Side-chain replacements in a minibinder against a Selenomonadaceae nitroreductase

The starting design was a 68-residue, four-helix minibinder set against a nitroreductase from Selenomonadaceae, possibly a single domain of it. Its first two helices lay across an aromatic patch of the target, while the second, third and fourth met the target's N-terminal segment. All structures and outcomes here were computed by structure prediction, and none was measured.

Target sequence: MNNLLRNVLTRRSIHSFDTRQIKDEELTEILESGKLISTAVKNQPWHFTVIQNKSVLSKINAKNSEAFLAYGHDLFKDRQSEEPFNFLKNAPTLLIISGKNDIKYAQDAANTVFGSMMLAAEKFGIGSCWTHSLKILFDSQEGKEIVDEISLPPLYTPLCAGVFGYKEAISSPGAVCLNDDIVHIIR

Starting binder sequence: DDLLRYFRIAVRGLKRAKTREELAVWLDVMETVVEQADEDEYEEMRAEVEELEEDPSFQALLEAIFNQ

Here is the predicted structure of the unmutated complex.
């Protein structure tokens, strides 16, 4: 049985973030951890876009909602959503990692850079989540304005994105089922 | 009501995915929707997820994507 969808049913994700903005020195250390990884990939100078303006974040979330609903427009002909879906989980900081899309493994490398930043954020009690859903926005007509506004270098495109914010509390301690069948050690 | 709409759009996306990246997009949305669901919404979503997991066409799609 495939376990891919069973992780969707767990309620261990952070439901929302604290509305307080993360501190500038903490943001700086998170970015430095990603910059250290990016200097190890000499032919891919990453571009980091940090968005902390609440109005811009709300616009991005609304545009992503519009792009998502346009994708499924024929499923719900008679209905329109009155409120945008909360794709950003109310996080006060959005990070977009962009790079040249003509370099092999650029997506994997960008994901690795973001993973380093997530780990660095944990030192400060800062939670983080990937926002893979923003790909819908970046690939859409609704997203062209947003991509233009963040003024990426020539030939750069968004590769991955994620949000950062302080954790509200224990986010979901729920039952944990240990599964020993997922590890095989060859000694 | 709007959560179920987003959920079903994600189910469509999963059924049409051709790459691991596309799977990740729709799984992210589905996880986020399930996270925000109330008890009645969650039960309906859970039933649909279980039906999708048993769908032979979906299992074949996953096998094709992960064998690339």
């Amino acid at each position: 049985m495939n376990n891919l969808l069973r992780n969707v049913l767990t309620r261990r994700s952070i439901h929302s973030f604290d509305t307080r903005q993360i501190k500038d020195e903490e943001l700086t250390e998170i970015l430095e951890s990603g910059k250290l990884i990016s200097t190890a990939v000499k032919n891919q100078p990453w571009h980091f876009t940090v968005i902390q303006n609440k109005s811009v974040l709300s616009k991005i979330n609304a545009k992503n909602s519009e792009a998502f609903l346009a994708y499924g427009h024929d499923l719900f002909k008679d209905r329109q959503s009155e409120e945008p879906f909360n794709f950003l989980k109310n996080a006060p900081t959005l990070l977009i990692i962009s790079g040249k899309n003509d370099i092999k493994y650029a997506q994997d490398a960008a994901n690795t850079v973001f993973g380093s930043m997530m780990l660095a954020a944990e030192k400060f009690g800062i939670g983080s989540c990937w926002t893979h859903s923003l790909k819908i926005l970046f690939d859409s007509q609704e997203g062209k304005e947003i991509v233009d506004e963040i003024s990426l270098p020539p030939l750069y495109t968004p590769l991955c994105a994620g949000v950062f914010g302080y954790k509200e509390a224990i986010s979901s301690p729920g039952a944990v089922c240990l599964n020993d069948d997922i590890v095989h050690i060859i000694r | 009501d709007d959560l179920l709409r987003y959920f079903r759009i994600a189910v469509r996306g999963l059924k049409r995915a051709k790459t691991r990246e596309e799977l990740a997009v729709w799984l992210d949305v589905m996880e986020t929707v399930v996270e925000q669901a109330d008890e009645d919404e969650y039960e309906e979503m859970r039933a649909e997820v279980e039906e999708l997991e048993e769908d032979p066409s979906f299992q074949a799609l996953l096998e094709a994507i992960f064998n690339q």

Round 1 changed the binder's aspartate 1 to tyrosine, isoleucine 9 to tyrosine, glutamate 21 to aspartate and aspartate 28 to glutamine. Asp1 had no stable contact, Ile9 lay against target Phe68, Leu69, Tyr71, Gly72 and Phe76, Glu21 paired with target Lys135, and Asp28 hydrogen-bonded to the target backbone at His132 and Ser133. The modelled complex seemed more loosely bound, so the starting design remained the current lead. The variant could not be placed reliably. Tyrosine may have crowded the site at position 9, but no replacement could be singled out.

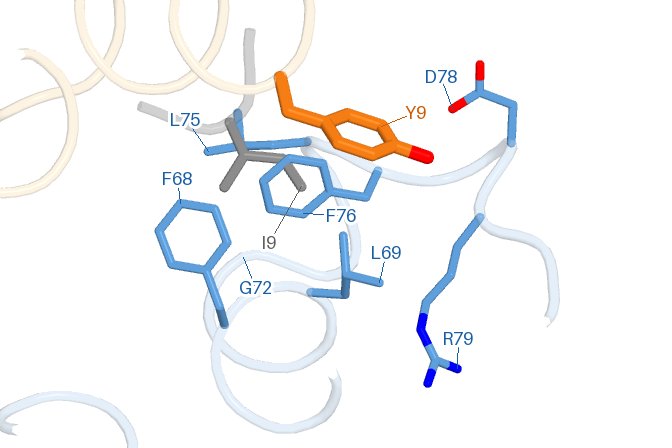
Isoleucine 9 to tyrosine near target Phe68, Leu69 and Phe76, with the old side chain gray, the new one orange and target residues blue. Here and below, any dashes link polar atoms that lie close in one sampled model; the description keeps to bonds found in a majority of the models.

Round 2 changed glutamate 53, which touched target Leu5 and bonded to the backbone of Arg6, to isoleucine. The predicted effect on binding was neutral, and the replacement was dropped. Ile53 rested on target Asn2, Leu5 and Arg6, perhaps trading the hydrogen bond for packing of similar value.

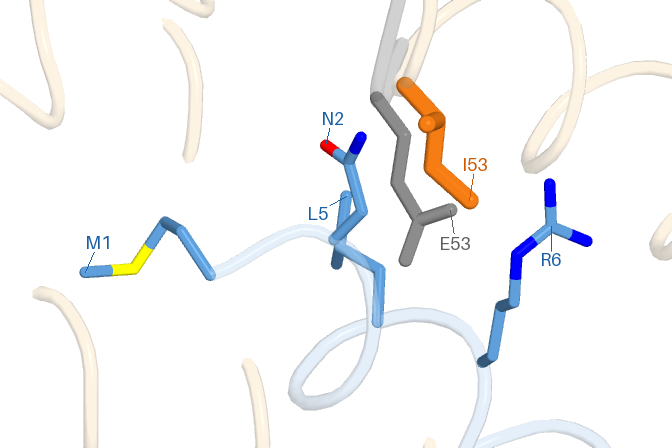
Glutamate 53 to isoleucine beside target Asn2, Leu5 and Arg6.

Round 3 changed aspartate 1, which had no lasting partner, to proline. The variant was predicted to bind more tightly and became the current lead. Pro1 packed against target Glu83 and Phe85, and binder Arg5 gained a salt bridge to target Asp78. A rigid ring without an acidic group probably suited this acidic loop better.

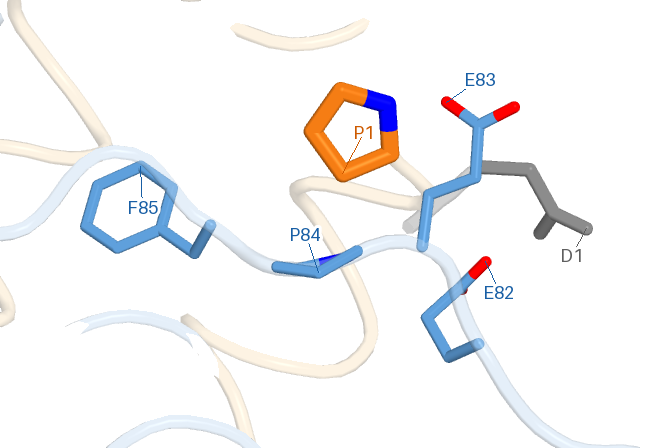
Aspartate 1 to proline near target Glu83 and Phe85, with the old binder laid onto the new pose.

Round 4 changed arginine 12 to glutamine. The arginine had touched target Tyr71 and Leu75, bonded to the Tyr71 backbone and paired with Asp74. The modelled complex seemed about as tightly bound, and arginine stayed. Gln12 touched only target Leu75, suggesting that the salt bridge contributed little.

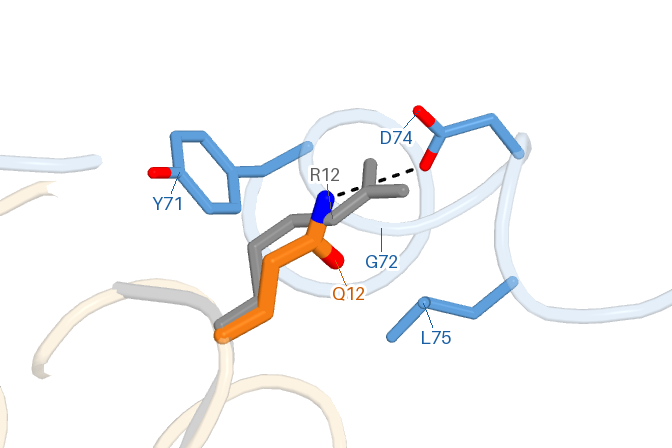
Arginine 12 to glutamine beside target Tyr71, Asp74 and Leu75.

Round 5 changed arginine 5 to tryptophan. The arginine had packed on target Leu69 and Phe76 and formed salt bridges with Asp78 and Glu82. Predicted binding fell relative to the current lead, which was kept. Trp5 lay against target Phe76, Asp78 and Arg79, but extra aromatic surface apparently could not replace charge pairing.

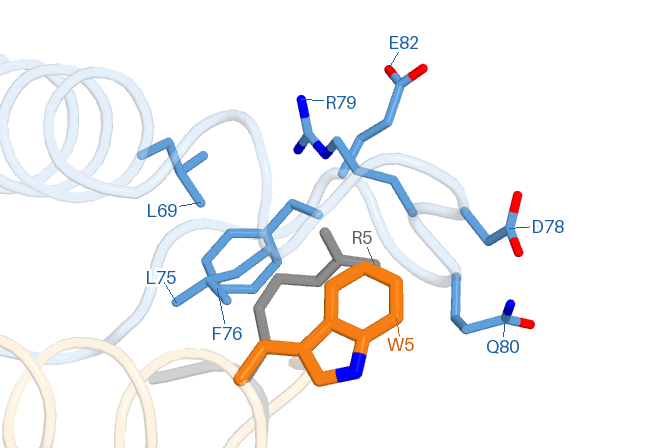
Arginine 5 to tryptophan among target Phe76, Asp78, Arg79 and Glu82.

Round 6 changed glutamate 53, by then touching only target Leu5, to glutamine. The variant was expected to bind more tightly and became the current lead. Gln53 merely grazed target Met1, Asn2, Leu5 and Leu9, while binder Asp28 gained a hydrogen bond to target Ser133. The local contacts did not explain the gain, nor did charge removal alone, since isoleucine had made no clear difference.

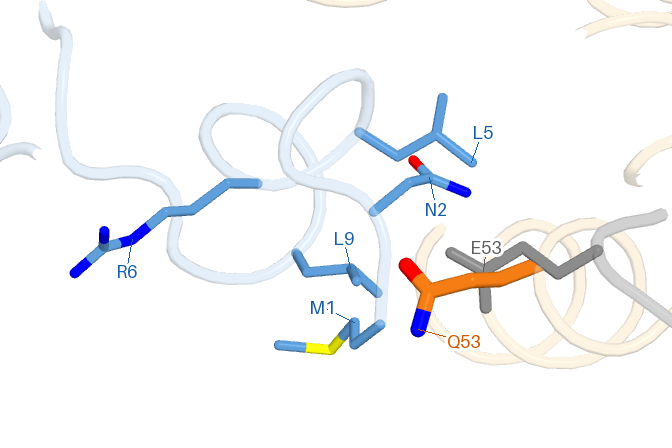
Glutamate 53 to glutamine near target Met1, Asn2, Leu5 and Leu9.

Round 7 changed proline 1 to valine, tyrosine 6 to asparagine, glutamate 35 to lysine and glutamine 53 to methionine. Pro1 had touched target Glu83 and Phe85, and Tyr6 had nestled among target Ser65, Phe68, Leu69, Phe85 and Phe87. Glu35 had bonded to target His15 and Lys89, whereas Gln53 made only glancing contacts. The modelled complex seemed far more loosely bound, and the set was discarded. No dependable pose emerged. Removing a ring from the aromatic patch and placing lysine near target Lys89 were plausible but unseparated causes.

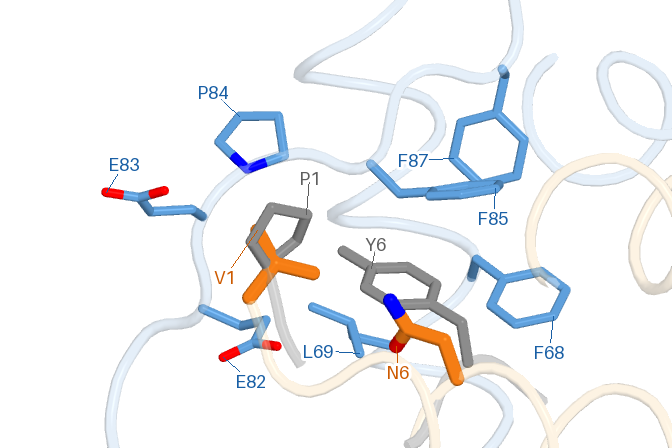
Tyrosine 6 to asparagine and proline 1 to valine near target Phe68, Glu83, Phe85 and Phe87, with the variant laid onto the earlier pose.

Round 8 changed tyrosine 42, which bonded to the backbone of target Leu9 and packed on Arg11, to histidine. The predicted effect was a reduction in binding, so tyrosine stayed. His42 still touched target Arg11 but bonded to the Val8 backbone instead, and binder Val34 lost its backbone bond to target Arg11. The shorter side chain may have shifted this part of the interface.

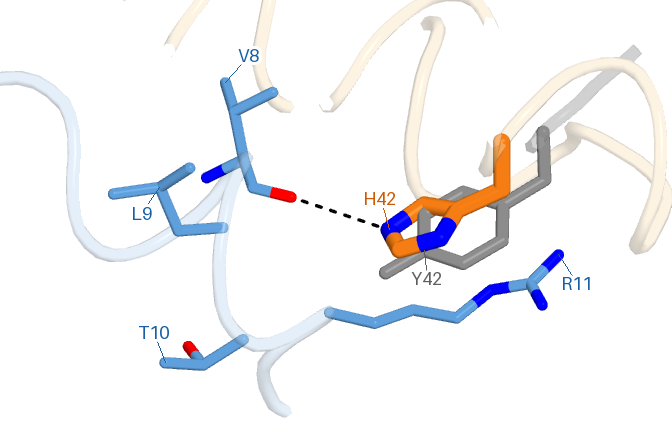
Tyrosine 42 to histidine beside target Val8, Leu9 and Arg11.

Round 9 changed tyrosine 6, which sat in the aromatic patch and bonded to the backbone of target Glu83, to phenylalanine. Predicted binding was on par with the current lead, which stood. Phe6 kept the same packing without the hydrogen bond, implying that the ring mattered more than the hydroxyl.

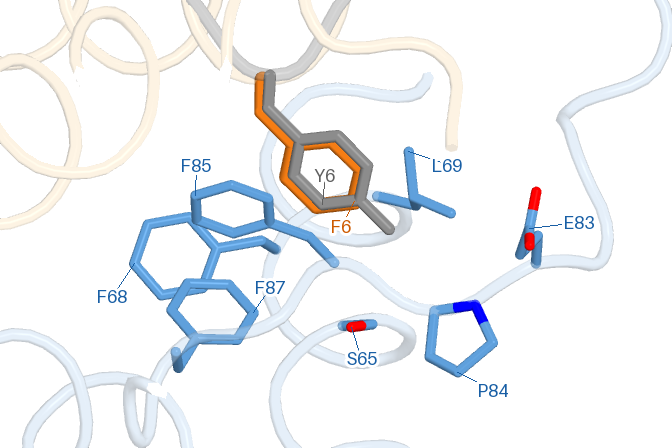
Tyrosine 6 to phenylalanine among target Phe68, Glu83, Phe85 and Phe87.

Round 10 changed aspartate 28 to proline. The aspartate had touched target Thr131 and His132 and bonded to the His132 and Ser133 backbone and the Ser133 side chain. The modelled complex seemed more loosely bound, and aspartate was retained. Pro28 held no stable contact. Its side chain could not form those bonds and may also have distorted the second helix.

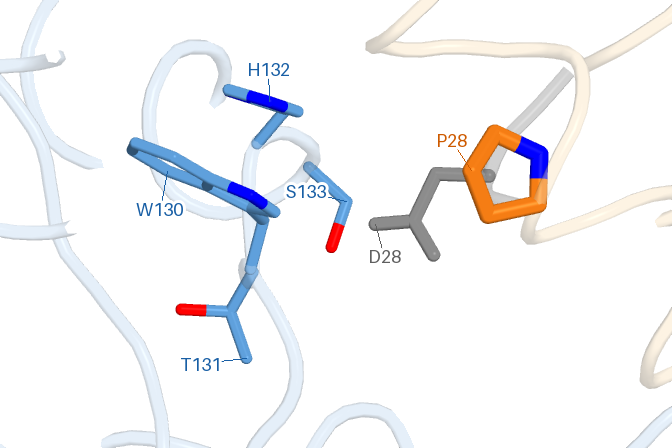
Aspartate 28 to proline beside target Thr131, His132 and Ser133.

Round 11 changed arginine 5 to tyrosine, glutamate 35 to lysine, tyrosine 42 to arginine and leucine 62 to glutamate. The old residues had engaged, respectively, target Asp78, His15 and Lys89, Leu9 and Arg11, and Leu4. Predicted binding dropped sharply, and the current lead was kept. Tyr5 and Lys35 lacked the former salt bridges, although Lys35 bonded to target Arg11 and Ser171. Arg42 had no stable partner, and Glu62 put a charge against target Leu4. Several losses probably accumulated.

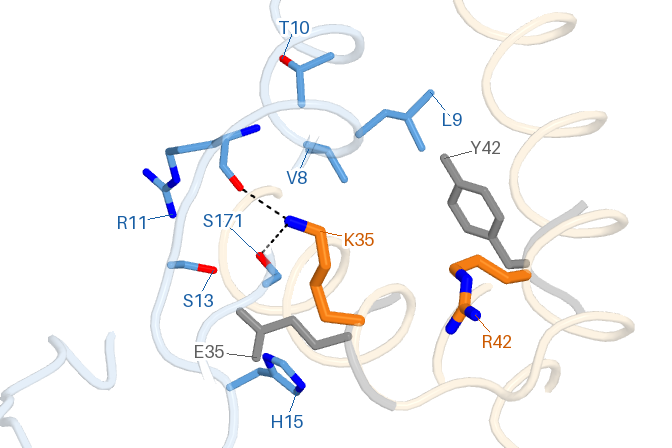
Glutamate 35 to lysine and tyrosine 42 to arginine near target Leu9, Arg11, His15 and Ser171.

Round 12 changed arginine 12, still engaging target Tyr71, Asp74 and Leu75, to lysine. The variant was expected to bind about as well as the current lead and was not adopted. Lys12 reproduced the salt bridge and backbone bond, consistent with a tolerant position.

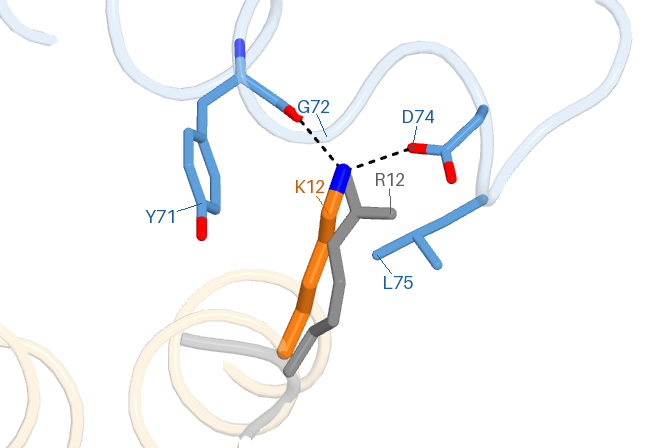
Arginine 12 to lysine beside target Tyr71, Asp74 and Leu75.

Round 13 changed aspartate 2 to glutamate, leucine 27 to isoleucine, glutamate 35 to serine and glutamate 50 to arginine. Asp2 had no stable partner, Leu27 touched target Leu4, Glu35 bonded to target His15 and Lys89, and Glu50 brushed target Leu9. The modelled complex seemed more loosely bound, and the set was dropped. Glu2 paired with target Arg79 and Ile27 added target Leu5, but Ser35 merely touched target His15, and binder Arg5 lost target Asp78. The lost salt bridges may have outweighed the gains.

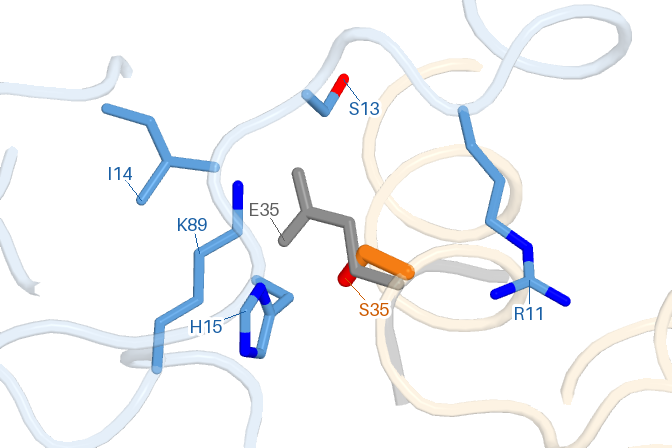
Glutamate 35 to serine near target Ser13, His15 and Lys89.

Round 14 changed valine 33, which packed on target Phe85, to alanine. Predicted binding improved, and the variant became the current lead. Ala33 kept that contact, while binder Val29 also reached target Phe85 and binder Asp28 packed on target Ser133. The smaller side chain probably let the helix settle closer.

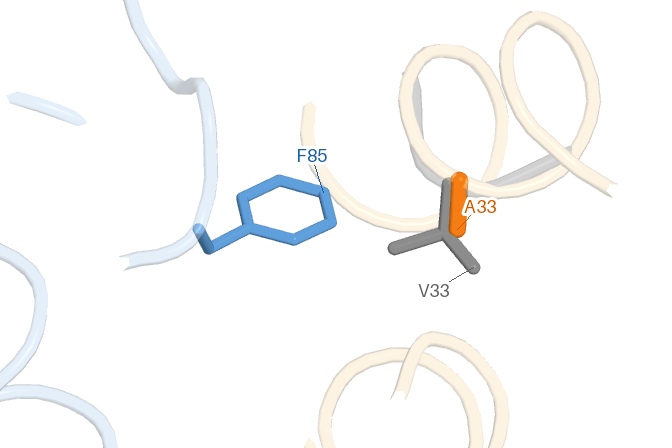
Valine 33 to alanine against target Phe85.

Round 15 changed phenylalanine 66, which had no consistent target contact, to leucine. Predicted binding roughly matched the current lead, which stood. Leu66 reached target Leu4 while binder Glu39 lost its salt bridge to target Arg11, changes that may have cancelled.

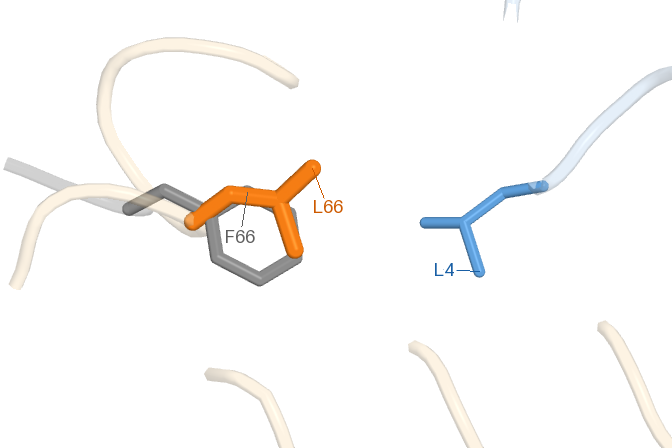
Phenylalanine 66 to leucine near target Leu4.

Round 16 changed aspartate 2, which skimmed target Gln80, to glutamate. The modelled complex seemed more loosely bound, so aspartate stayed. Glu2 touched target Glu83 and approached Glu82, and binder Pro1 lost its packing. In this pose, the longer acid was probably repelled by the loop.

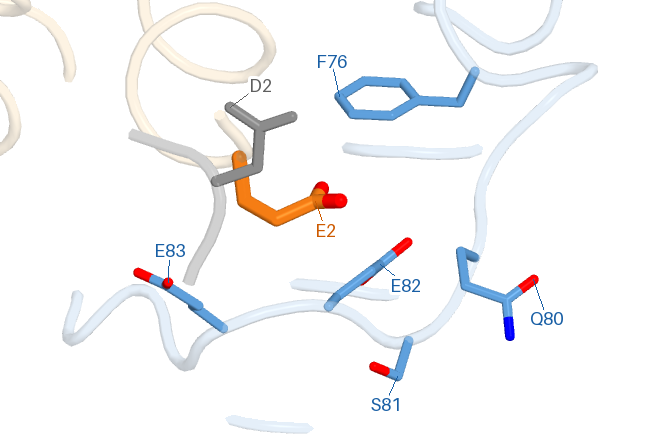
Aspartate 2 to glutamate near target Gln80, Glu82 and Glu83.

Round 17 changed aspartate 2 to serine, arginine 12 to glutamate, leucine 27 to methionine and phenylalanine 66 to leucine. Asp2 had skimmed target Gln80, Arg12 had engaged target Tyr71, Asp74 and Leu75, Leu27 had touched target Leu4, and Phe66 had no stable partner. Predicted binding improved, and the whole set was carried forward. Ser2 grazed target Glu82, Glu12 lay on target Phe76, Met27 touched target Leu4 and Leu5, and Leu66 made no lasting contact. Binder Arg5 gained hydrogen bonds to target Gly72 and Gln80. Less charge near the acidic loop and broader packing may have helped, but no single replacement could be credited.

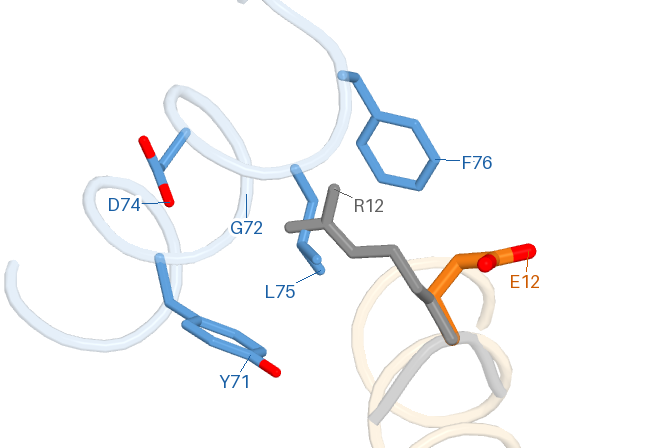
Arginine 12 to glutamate near target Tyr71, Asp74, Leu75 and Phe76.

This variant was the best overall, with a confidently modelled interface and predicted binding far stronger than that of the starting design. It carried Pro1, Ser2, Glu12, Met27, Ala33, Gln53 and Leu66.

Final binder sequence: PSLLRYFRIAVEGLKRAKTREELAVWMDVMETAVEQADEDEYEEMRAEVEELQEDPSFQALLEAILNQ

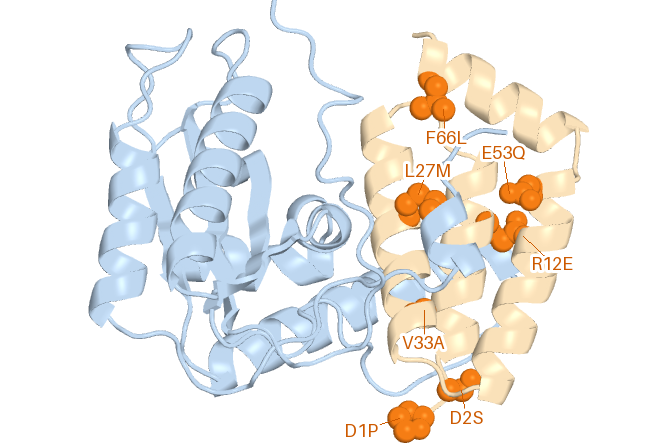
The final complex, with the target pale blue, the binder pale orange and side chains that differ from the start as orange spheres.

Overall, the predictions favored a nonpolar face on target Phe68, Leu69, Tyr71, Phe85 and Phe87, with an aromatic ring at binder position 6 and a small side chain at 33. Binder Ile9, Trp26 and Val29 completed that face, and Met27, Met30, Val49 and Leu62 covered target Leu4, Leu5 and Val8, though none was varied alone. The favored polar anchors were binder Arg5 at target Asp78, binder Asp28 at target His132 and Ser133, and binder Tyr42 at target Leu9 and Arg11.

The predictions also preferred proline to aspartate at binder position 1 and glutamine at 53, while positions 12 and 66 appeared tolerant. They argued against glutamate at 2, an aromatic in place of Arg5, proline at 28 and histidine at 42. Keeping binder Glu35 looked prudent but unproven, since it was replaced only alongside other residues and showed no steady contact in the final model.